Target, an MPN domain-containing protein (possibly a single domain of it) from unclassified Alphaproteobacteria: MILLTKHQMNKILSHSEGAYPEECCGLLVGERRSGDIYVYEVHESTNIADTPVDRFEIDPQLRFDLERRMRRENLDLVGVYHSHPDGPALPSQTDIERAWESNLVWLITAVKGGNAVDLTAHILIGSELRFEETSLEIIASDCDISISDGLDFGHD

Starting design, a 66-residue minibinder: QSSRFSGPPYDEALARFLALFGPGVRPGSPRYERLQAYFDAIYEDYVTSGDDVDELRAVIAEIERR

A model of the two together, with the target as the first chain:
């Protein structure tokens, strides 16, 4: 199960609408606990793909900046998100062919005519090179204290 | 090449970085040049921020592991 706050969801949806008719993309930073994924940060990326209308590619500067910080702060890269302009919120053949990182959740937003209409979550099953849909839960922003400080990250 | 960096540590790190984008990134292609420009900015950032090539290699290794 993947847990997002309402604010995090709205950030992803707004990014997808603003990029239309191109794919948007970004990275999700957070924690894995007991089989669930908690998203703490949504990082928007420039889509650096040669053909951004039908594929995405994360800006390597963002990826390396986050990896360097995550090494210091004991955070994990937990996911990637992107949008499908005028397509379904399902992994495309291009997504399957370009997927190479296991253990990430993939959030896909369907944007129809510039409006976000669906948001789904998927996990890459590396042994079978296929995506499996997983549950997405939206939590209220009033729990934001729990996301930053209420979780037991300080258990040094 | 248009890069201001060279030498075996740079060449090795660049090759590993480019491999993250698939086996078909050909020297001299527009895609190669764009990706190298991204890598050069990252490489310089690590060098000027007090990190070193070993830290950059560790980050590349972490990405490769995923």
């Amino acid at each position: 199960m993947i847990l997002l706050t309402k604010h995090q969801m709205n950030k992803i949806l707004s990014h997808s609408e603003g990029a239309y008719p191109e794919e948007c993309c970004g990275l999700l930073v957070g924690e894995r606990r007991s089989g669930d994924i908690y998203v703490y940060e949504v990082h928007e990326s420039t889509n650096i793909a040669d053909t951004p209308v039908d594929r995405f590619e994360i800006d390597p500067q963002l990826r390396f900046d986050l990896e360097r910080r995550m090494r210091r702060e004991n955070l994990d890269l937990v996911g990637v998100y992107h949008s499908h302009p005028d397509g379904p919120a399902l992994p495309s053949q291009t997504d399957i062919e370009r997927a190479w990182e296991s253990n990430l959740v993939w959030l896909i937003t369907a944007v129809k005519g510039g409006n976000a209409v669906d948001l789904t979550a998927h996990i890459l099953i590396g042994s079978e090179l296929r995506f499996e849909e997983t549950s997405l839960e939206i939590i209220a922003s009033d729990c934001d204290i729990s996301i930053s400080d209420g979780l037991d990250f300080g258990h040094d | 090449q248009s890069s201001r960096f060279s030498g075996p540590p740079y060449d090795e790190a660049l090759a590993r970085f480019l491999a993250l984008f698939g086996p078909g990134v050909r020297p001299g292609s527009p895609r190669y040049e764009r990706l190298q420009a991204y890598f050069d900015a990252i490489y310089e950032d690590y060098v000027t921020s007090g990190d070193d090539v070993d830290e950059l290699r560790a980050v590349i290794a972490e990405i490769e592991r995923r």

The target site centred on a helix bearing Pro60, Gln61 and Phe64 among the charged Arg63, Asp65, Glu67, Arg68 and Arg71. Loops supplied Ile48, Asp50, Glu57, Trp100 and Glu101. The binder faced this surface with three helices. Every structure and binding outcome here was computed, with no experimental measurement behind it. All substitutions were made in the binder, each trial starting from and being compared with the parent, the best design at that point.

## Trial 1

The substitution p.Val59Arg replaced a helix 3 residue that lay against target Phe64 and Glu67. Predicted affinity fell sharply. No reliable binding mode emerged; a long, charged side chain probably fitted poorly beside the aromatic ring.

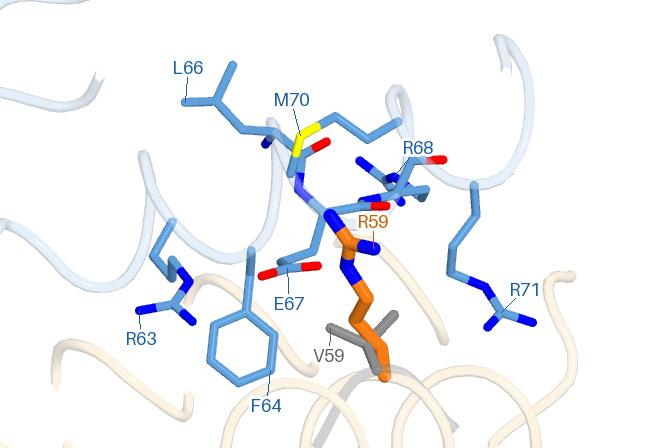
p.Val59Arg overlaid on the parent's pose near target Phe64 and Glu67, with old side chains gray, new ones orange and target residues blue. Only one of the repeated predictions is pictured each time, with dashes for its possible hydrogen bonds; a bond that most other predictions lack is treated as absent in the text.

## Trial 2

This trial combined p.Phe17Leu in helix 1 with p.Tyr46Glu in helix 2. Phe17 had touched target Pro60 and Phe64, while Tyr46 had contacted target Phe64 and Arg68 and hydrogen-bonded to the Phe64 backbone. The pair was predicted to destabilize the complex. Leu17 made no consistent contact. Glu46 still touched target Phe64 and formed a salt bridge with Arg68, but binder Asp45 and Asp51 lost theirs to that arginine. Either substitution could have been responsible.

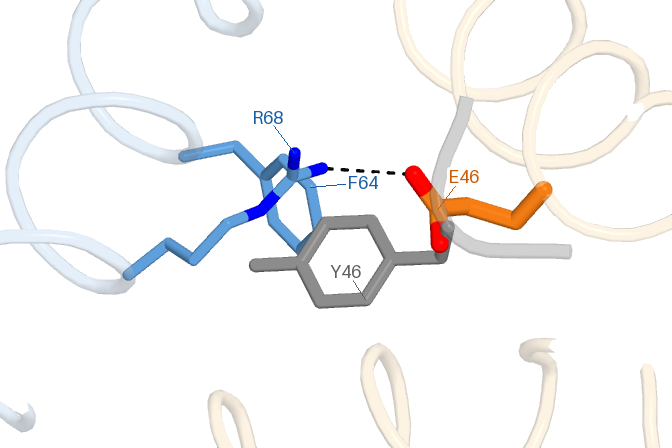
p.Tyr46Glu with target Phe64 and Arg68.

## Trial 3

The substitution p.Tyr46Phe removed the hydroxyl from the ring that met target Phe64 and Arg68. Predicted affinity rose, and the variant became the parent. Phe46 kept both contacts without the backbone hydrogen bond, and binder Arg66 gained a contact with target Glu101. The ring apparently mattered more than the hydroxyl, which may have been costly to shield from water.

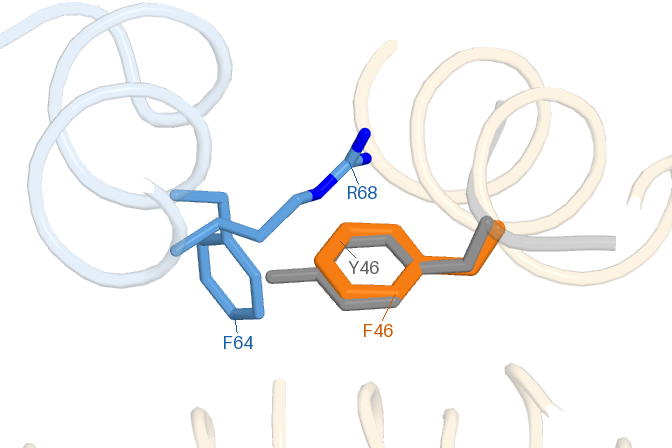
p.Tyr46Phe beside target Phe64 and Arg68.

## Trial 4

In helix 3, p.Glu55Pro replaced the salt-bridge partner of target Arg71. A large drop in predicted affinity followed. The binder could not be placed with confidence. Loss of the negative charge was a likely cause, and proline may also have disturbed the helix.

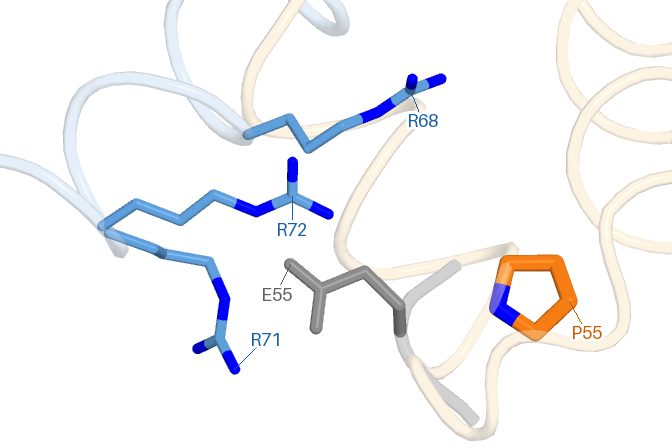
p.Glu55Pro on the parent's pose, with target Arg68, Arg71 and Arg72.

## Trial 5

Binder Ile63, nestled against target Arg63, Phe64 and Glu67 from helix 3, underwent p.Ile63Arg. This was predicted to destabilize the complex severely, and its geometry became uncertain. Although target Glu67 offered an opposite charge, the arginine probably sacrificed compact nonpolar packing and approached the like-charged target Arg63.

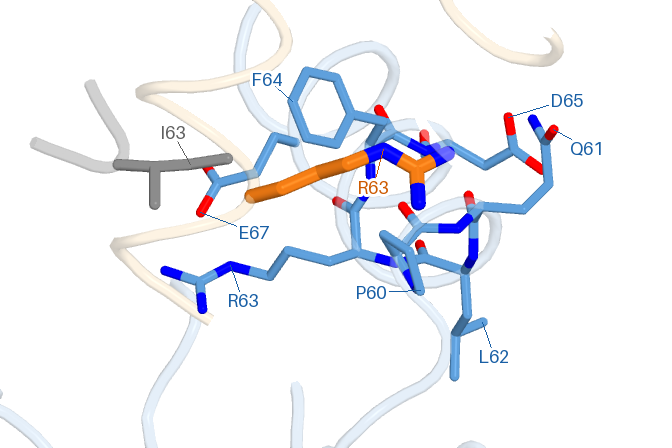
p.Ile63Arg superimposed on the parent's pose, near target Arg63, Phe64 and Glu67.

## Trial 6

The substitution p.Glu55Arg reversed the charge paired with target Arg71. Predicted affinity fell steeply, leaving no dependable model of the complex. An attraction had presumably become a repulsion, since target Arg68 and Arg72 also lay nearby.

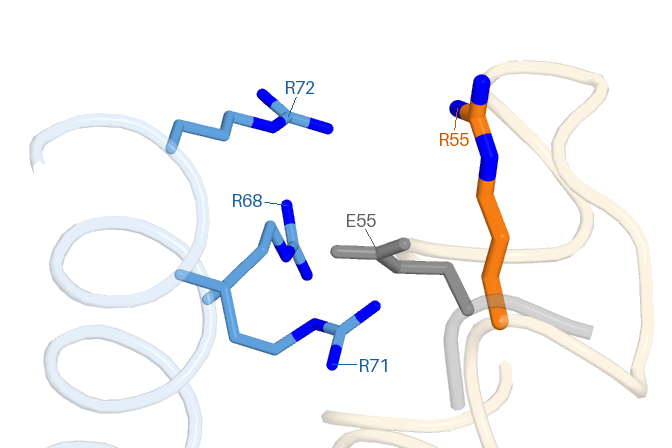
p.Glu55Arg on the parent's pose, facing target Arg68, Arg71 and Arg72.

## Trial 7

In helix 2, p.Tyr38Asp replaced a ring that rested on target Ile48 and Pro60. The variant had lower predicted affinity. Asp38 only grazed those residues, probably being too short and polar to cover them, and its charge may have been unwelcome near target Asp59.

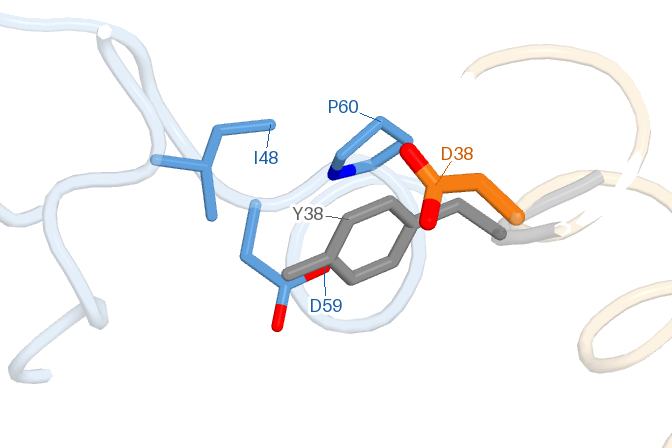
p.Tyr38Asp with target Ile48, Asp59 and Pro60.

## Trial 8

Arg31, in binder helix 2, formed a salt bridge with target Glu57 while lying near the like-charged target Arg98. Its substitution, p.Arg31Asn, was predicted to destabilize the complex. Asn31 made only a glancing contact with target Asp50, suggesting that the salt bridge had outweighed any repulsion.

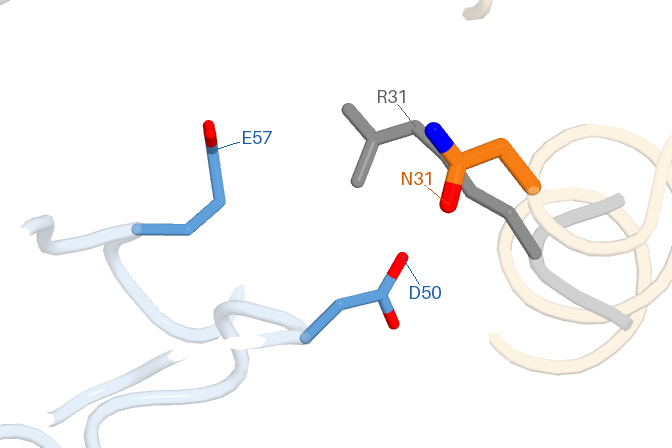
p.Arg31Asn near target Asp50 and Glu57.

## Trial 9

The substitutions p.Val59Ala and p.Ile63Thr were made together in helix 3. Both original residues touched target Phe64 and Glu67, and Ile63 also met target Arg63. Predicted affinity fell greatly, and no trustworthy pose was obtained. Smaller side chains probably left target Phe64 poorly covered, although their separate effects were unresolved.

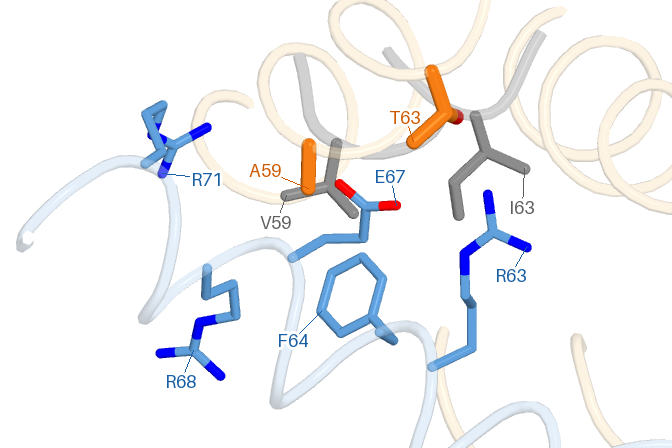
p.Val59Ala and p.Ile63Thr with target Arg63, Phe64, Glu67, Arg68 and Arg71.

## Trial 10

With p.Glu55Gln, the partner of target Arg71 kept its size but became neutral. The complex was predicted to be strongly destabilized. Gln55 scarcely reached the arginine. Together with the proline and arginine variants, this pointed to the negative charge as the important feature.

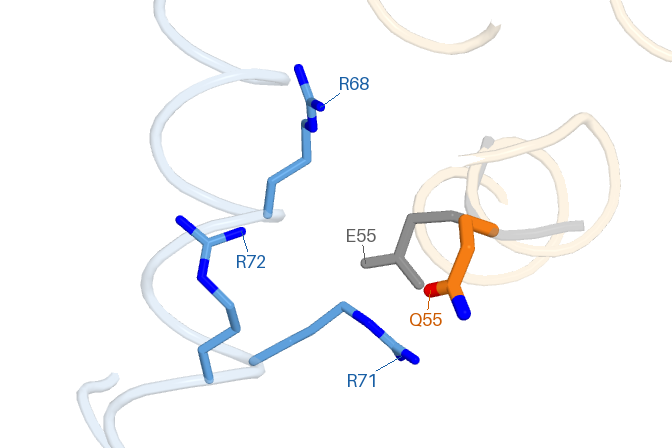
p.Glu55Gln with target Arg68, Arg71 and Arg72.

## Trial 11

The substitution p.Glu62Trp enlarged a helix 3 residue that only brushed target Glu67. Predicted affinity was essentially unchanged, and the parent was retained. Trp62 hydrogen-bonded to target Glu67 and lay against Arg71, and binder Phe21 reached target Phe64. However, binder Val59 and Arg66 lost contact with target Glu67 and Leu77, respectively, perhaps cancelling the gains.

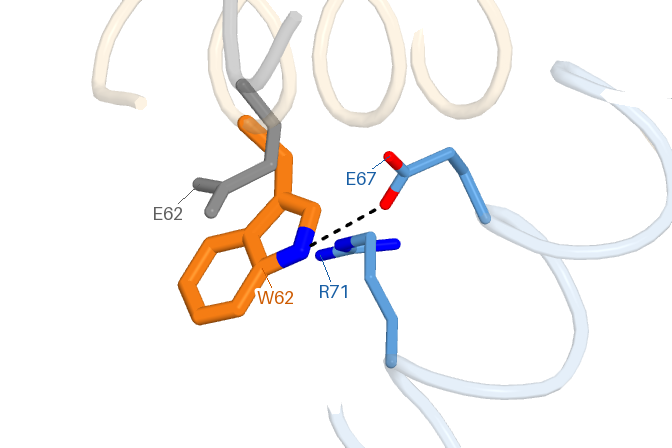
p.Glu62Trp beside target Glu67 and Arg71.

## Trial 12

Ile42 of binder helix 2 sat against target Pro60, Gln61 and Phe64. With p.Ile42Gln, predicted affinity dropped markedly and the binder had no well-defined placement. A polar amide was probably ill suited to this largely nonpolar centre of the site.

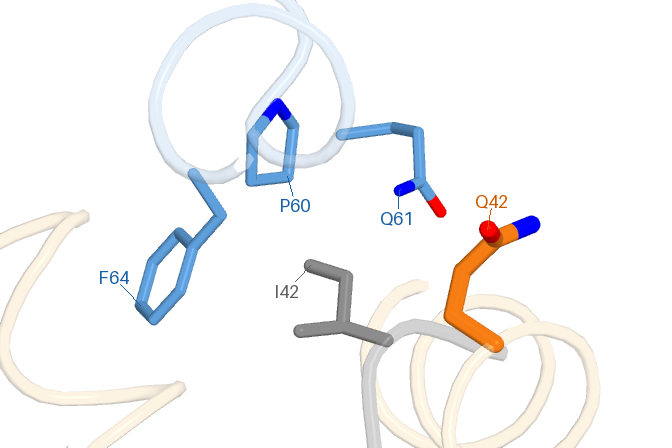
p.Ile42Gln overlaid on the parent's pose, with target Pro60, Gln61 and Phe64.

## Trial 13

Here p.Phe17Leu was made alone, removing the ring that spanned target Pro60 and Phe64. It was predicted to destabilize the complex substantially. Leu17 retained only the Phe64 contact. Binder Leu20, Phe21 and Phe39 gained contacts with target Trp100, Phe64 and Pro60, respectively, but these apparently could not replace the broad aromatic face.

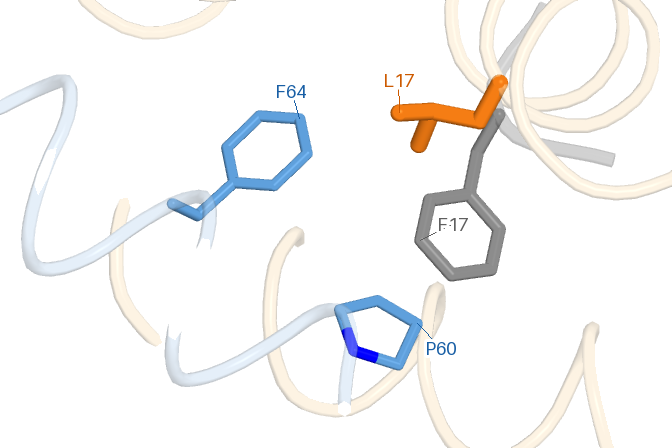
p.Phe17Leu with target Pro60 and Phe64.

## Trial 14

This trial paired p.Phe21Leu in helix 1 with p.Ala58Ser in helix 3. Phe21 had rested on target Pro60, and Ala58 had been at the fringe of target Arg71. Predicted affinity fell. Both new residues made the same contacts as the old, so the interface offered no clear explanation, and neither substitution could be singled out.

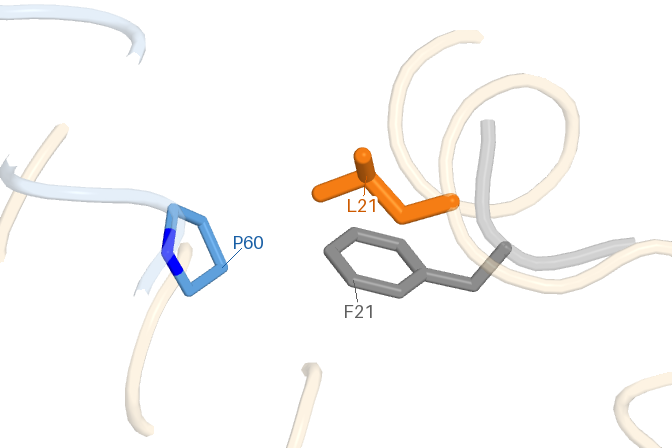
p.Phe21Leu beside target Pro60.

## Trial 15

The substitution p.Leu20His altered a helix 1 residue with no persistent target contact. It was predicted to stabilize the complex and was carried forward. His20 lightly touched target Trp100 and Glu101; binder Phe21 gained a contact with target Phe64, while binder Val59 lost one with target Glu67. The benefit may have come indirectly, through helix 1 settling against the site.

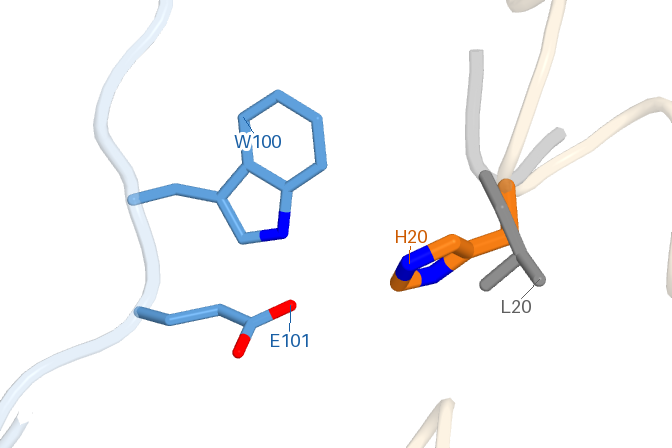
p.Leu20His near target Trp100 and Glu101.

## Trial 16

Helix 2 received p.Arg34Lys and p.Tyr38His together. Arg34 had formed a salt bridge with target Asp50, and Tyr38 had covered target Ile48 and Pro60. Predicted affinity rose, making this variant the new parent. Lys34 kept the salt bridge, lay against target Ile48 and hydrogen-bonded to its backbone. His38 preserved the ring contacts that aspartate had largely lost. The pair probably fitted this loop more closely, but neither substitution was isolated.

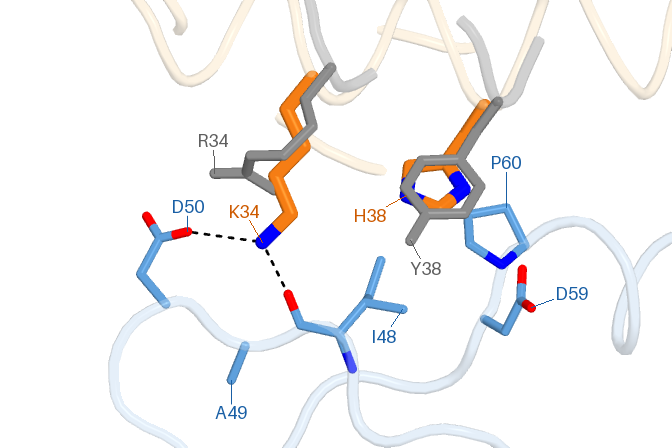
p.Arg34Lys and p.Tyr38His with target Ile48, Ala49, Asp50, Asp59 and Pro60.

## Trial 17

The substitution p.His20Val replaced the residue skimming target Trp100 and Glu101. Predicted affinity held roughly steady, so His20 stayed. Val20 packed against target Trp100, while binder Glu62 lost a contact with target Arg71. A small nonpolar group seemed to serve about as well as the imidazole.

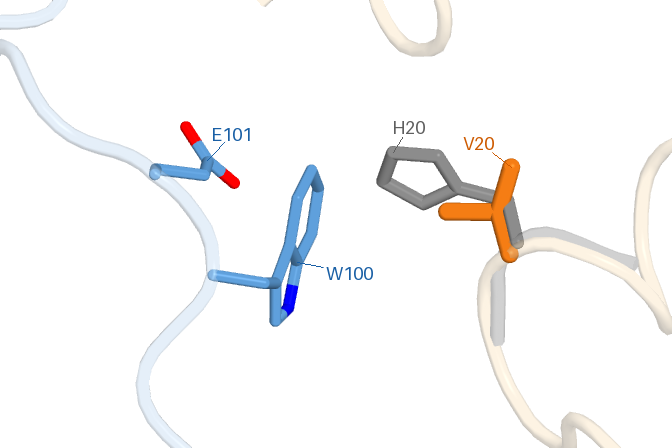
p.His20Val with target Trp100 and Glu101.

## Trial 18

With p.Phe17Glu, a carboxylate replaced the ring lying on target Pro60 and Phe64. Severe destabilization of the complex was predicted, and no credible pose remained. As with leucine, the aromatic surface was lost, and placing a charge on this nonpolar patch probably added a further cost.

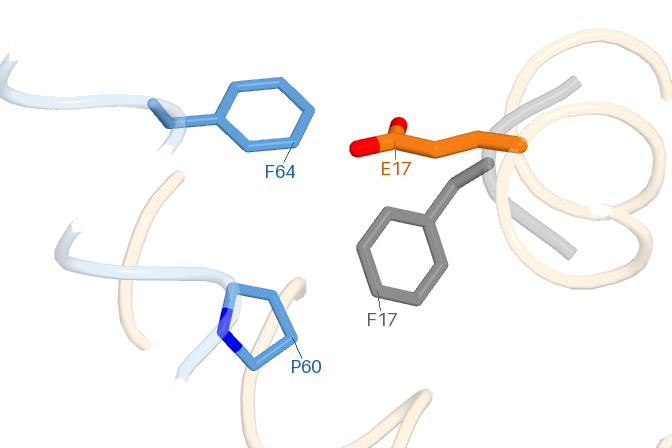
p.Phe17Glu on the parent's pose, with target Pro60 and Phe64.

## Trial 19

The substitution p.His20Asn put an amide where histidine had brushed target Trp100 and Glu101. Predicted affinity fell. Asn20 touched target Trp100 only faintly, and binder Phe21 lost contact with target Pro60 and Phe64. Binder Glu62 also left target Arg71 and approached the like-charged Glu67. Position 20 may thus have acted through its neighbours' packing.

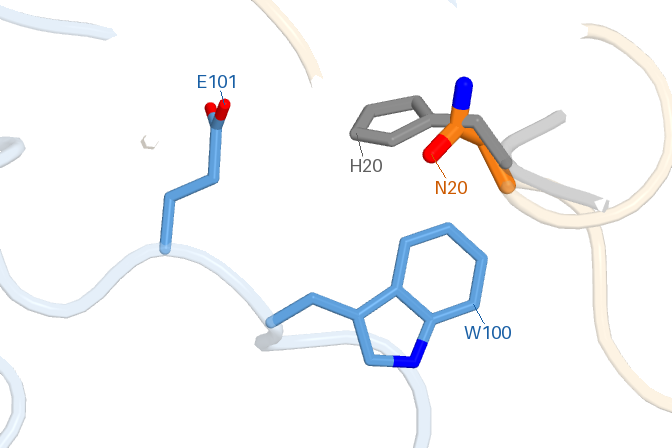
p.His20Asn near target Trp100 and Glu101.

## Final design and site preferences

The best design, from trial 16, carried p.Leu20His, p.Arg34Lys, p.Tyr38His and p.Tyr46Phe. Its interface was modelled with confidence, and its predicted affinity far exceeded that of the starting design.

Final sequence: QSSRFSGPPYDEALARFLAHFGPGVRPGSPRYEKLQAHFDAIYEDFVTSGDDVDELRAVIAEIERR

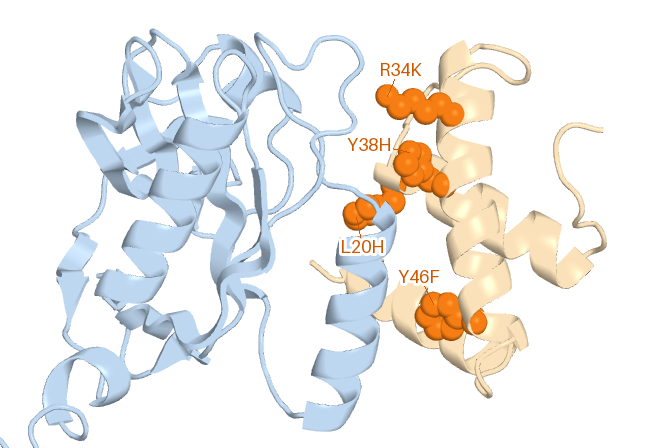
The final complex, with the target pale blue, the binder pale orange and side chains differing from the start as orange spheres.

The predictions favored a nonpolar enclosure around target Pro60 and Phe64, built from aromatic binder residues Phe17, Phe21 and Phe46 and branched Ile42, Val59 and Ile63. Around it, they favored complementary charges: binder Glu55 opposite target Arg71, Arg31 opposite Glu57, and a basic residue at 34 opposite Asp50. Binder position 38 suited a ring over target Ile48 and Pro60, with histidine supported only alongside Lys34. At the binder's rim, position 20 accepted histidine or valine better than asparagine, and tryptophan at 62 brought no advantage. The predictions argued against putting charged or polar groups into the nonpolar enclosure, shrinking its side chains, placing aspartate at binder position 38, or removing the charge from binder Arg31 or, especially, Glu55.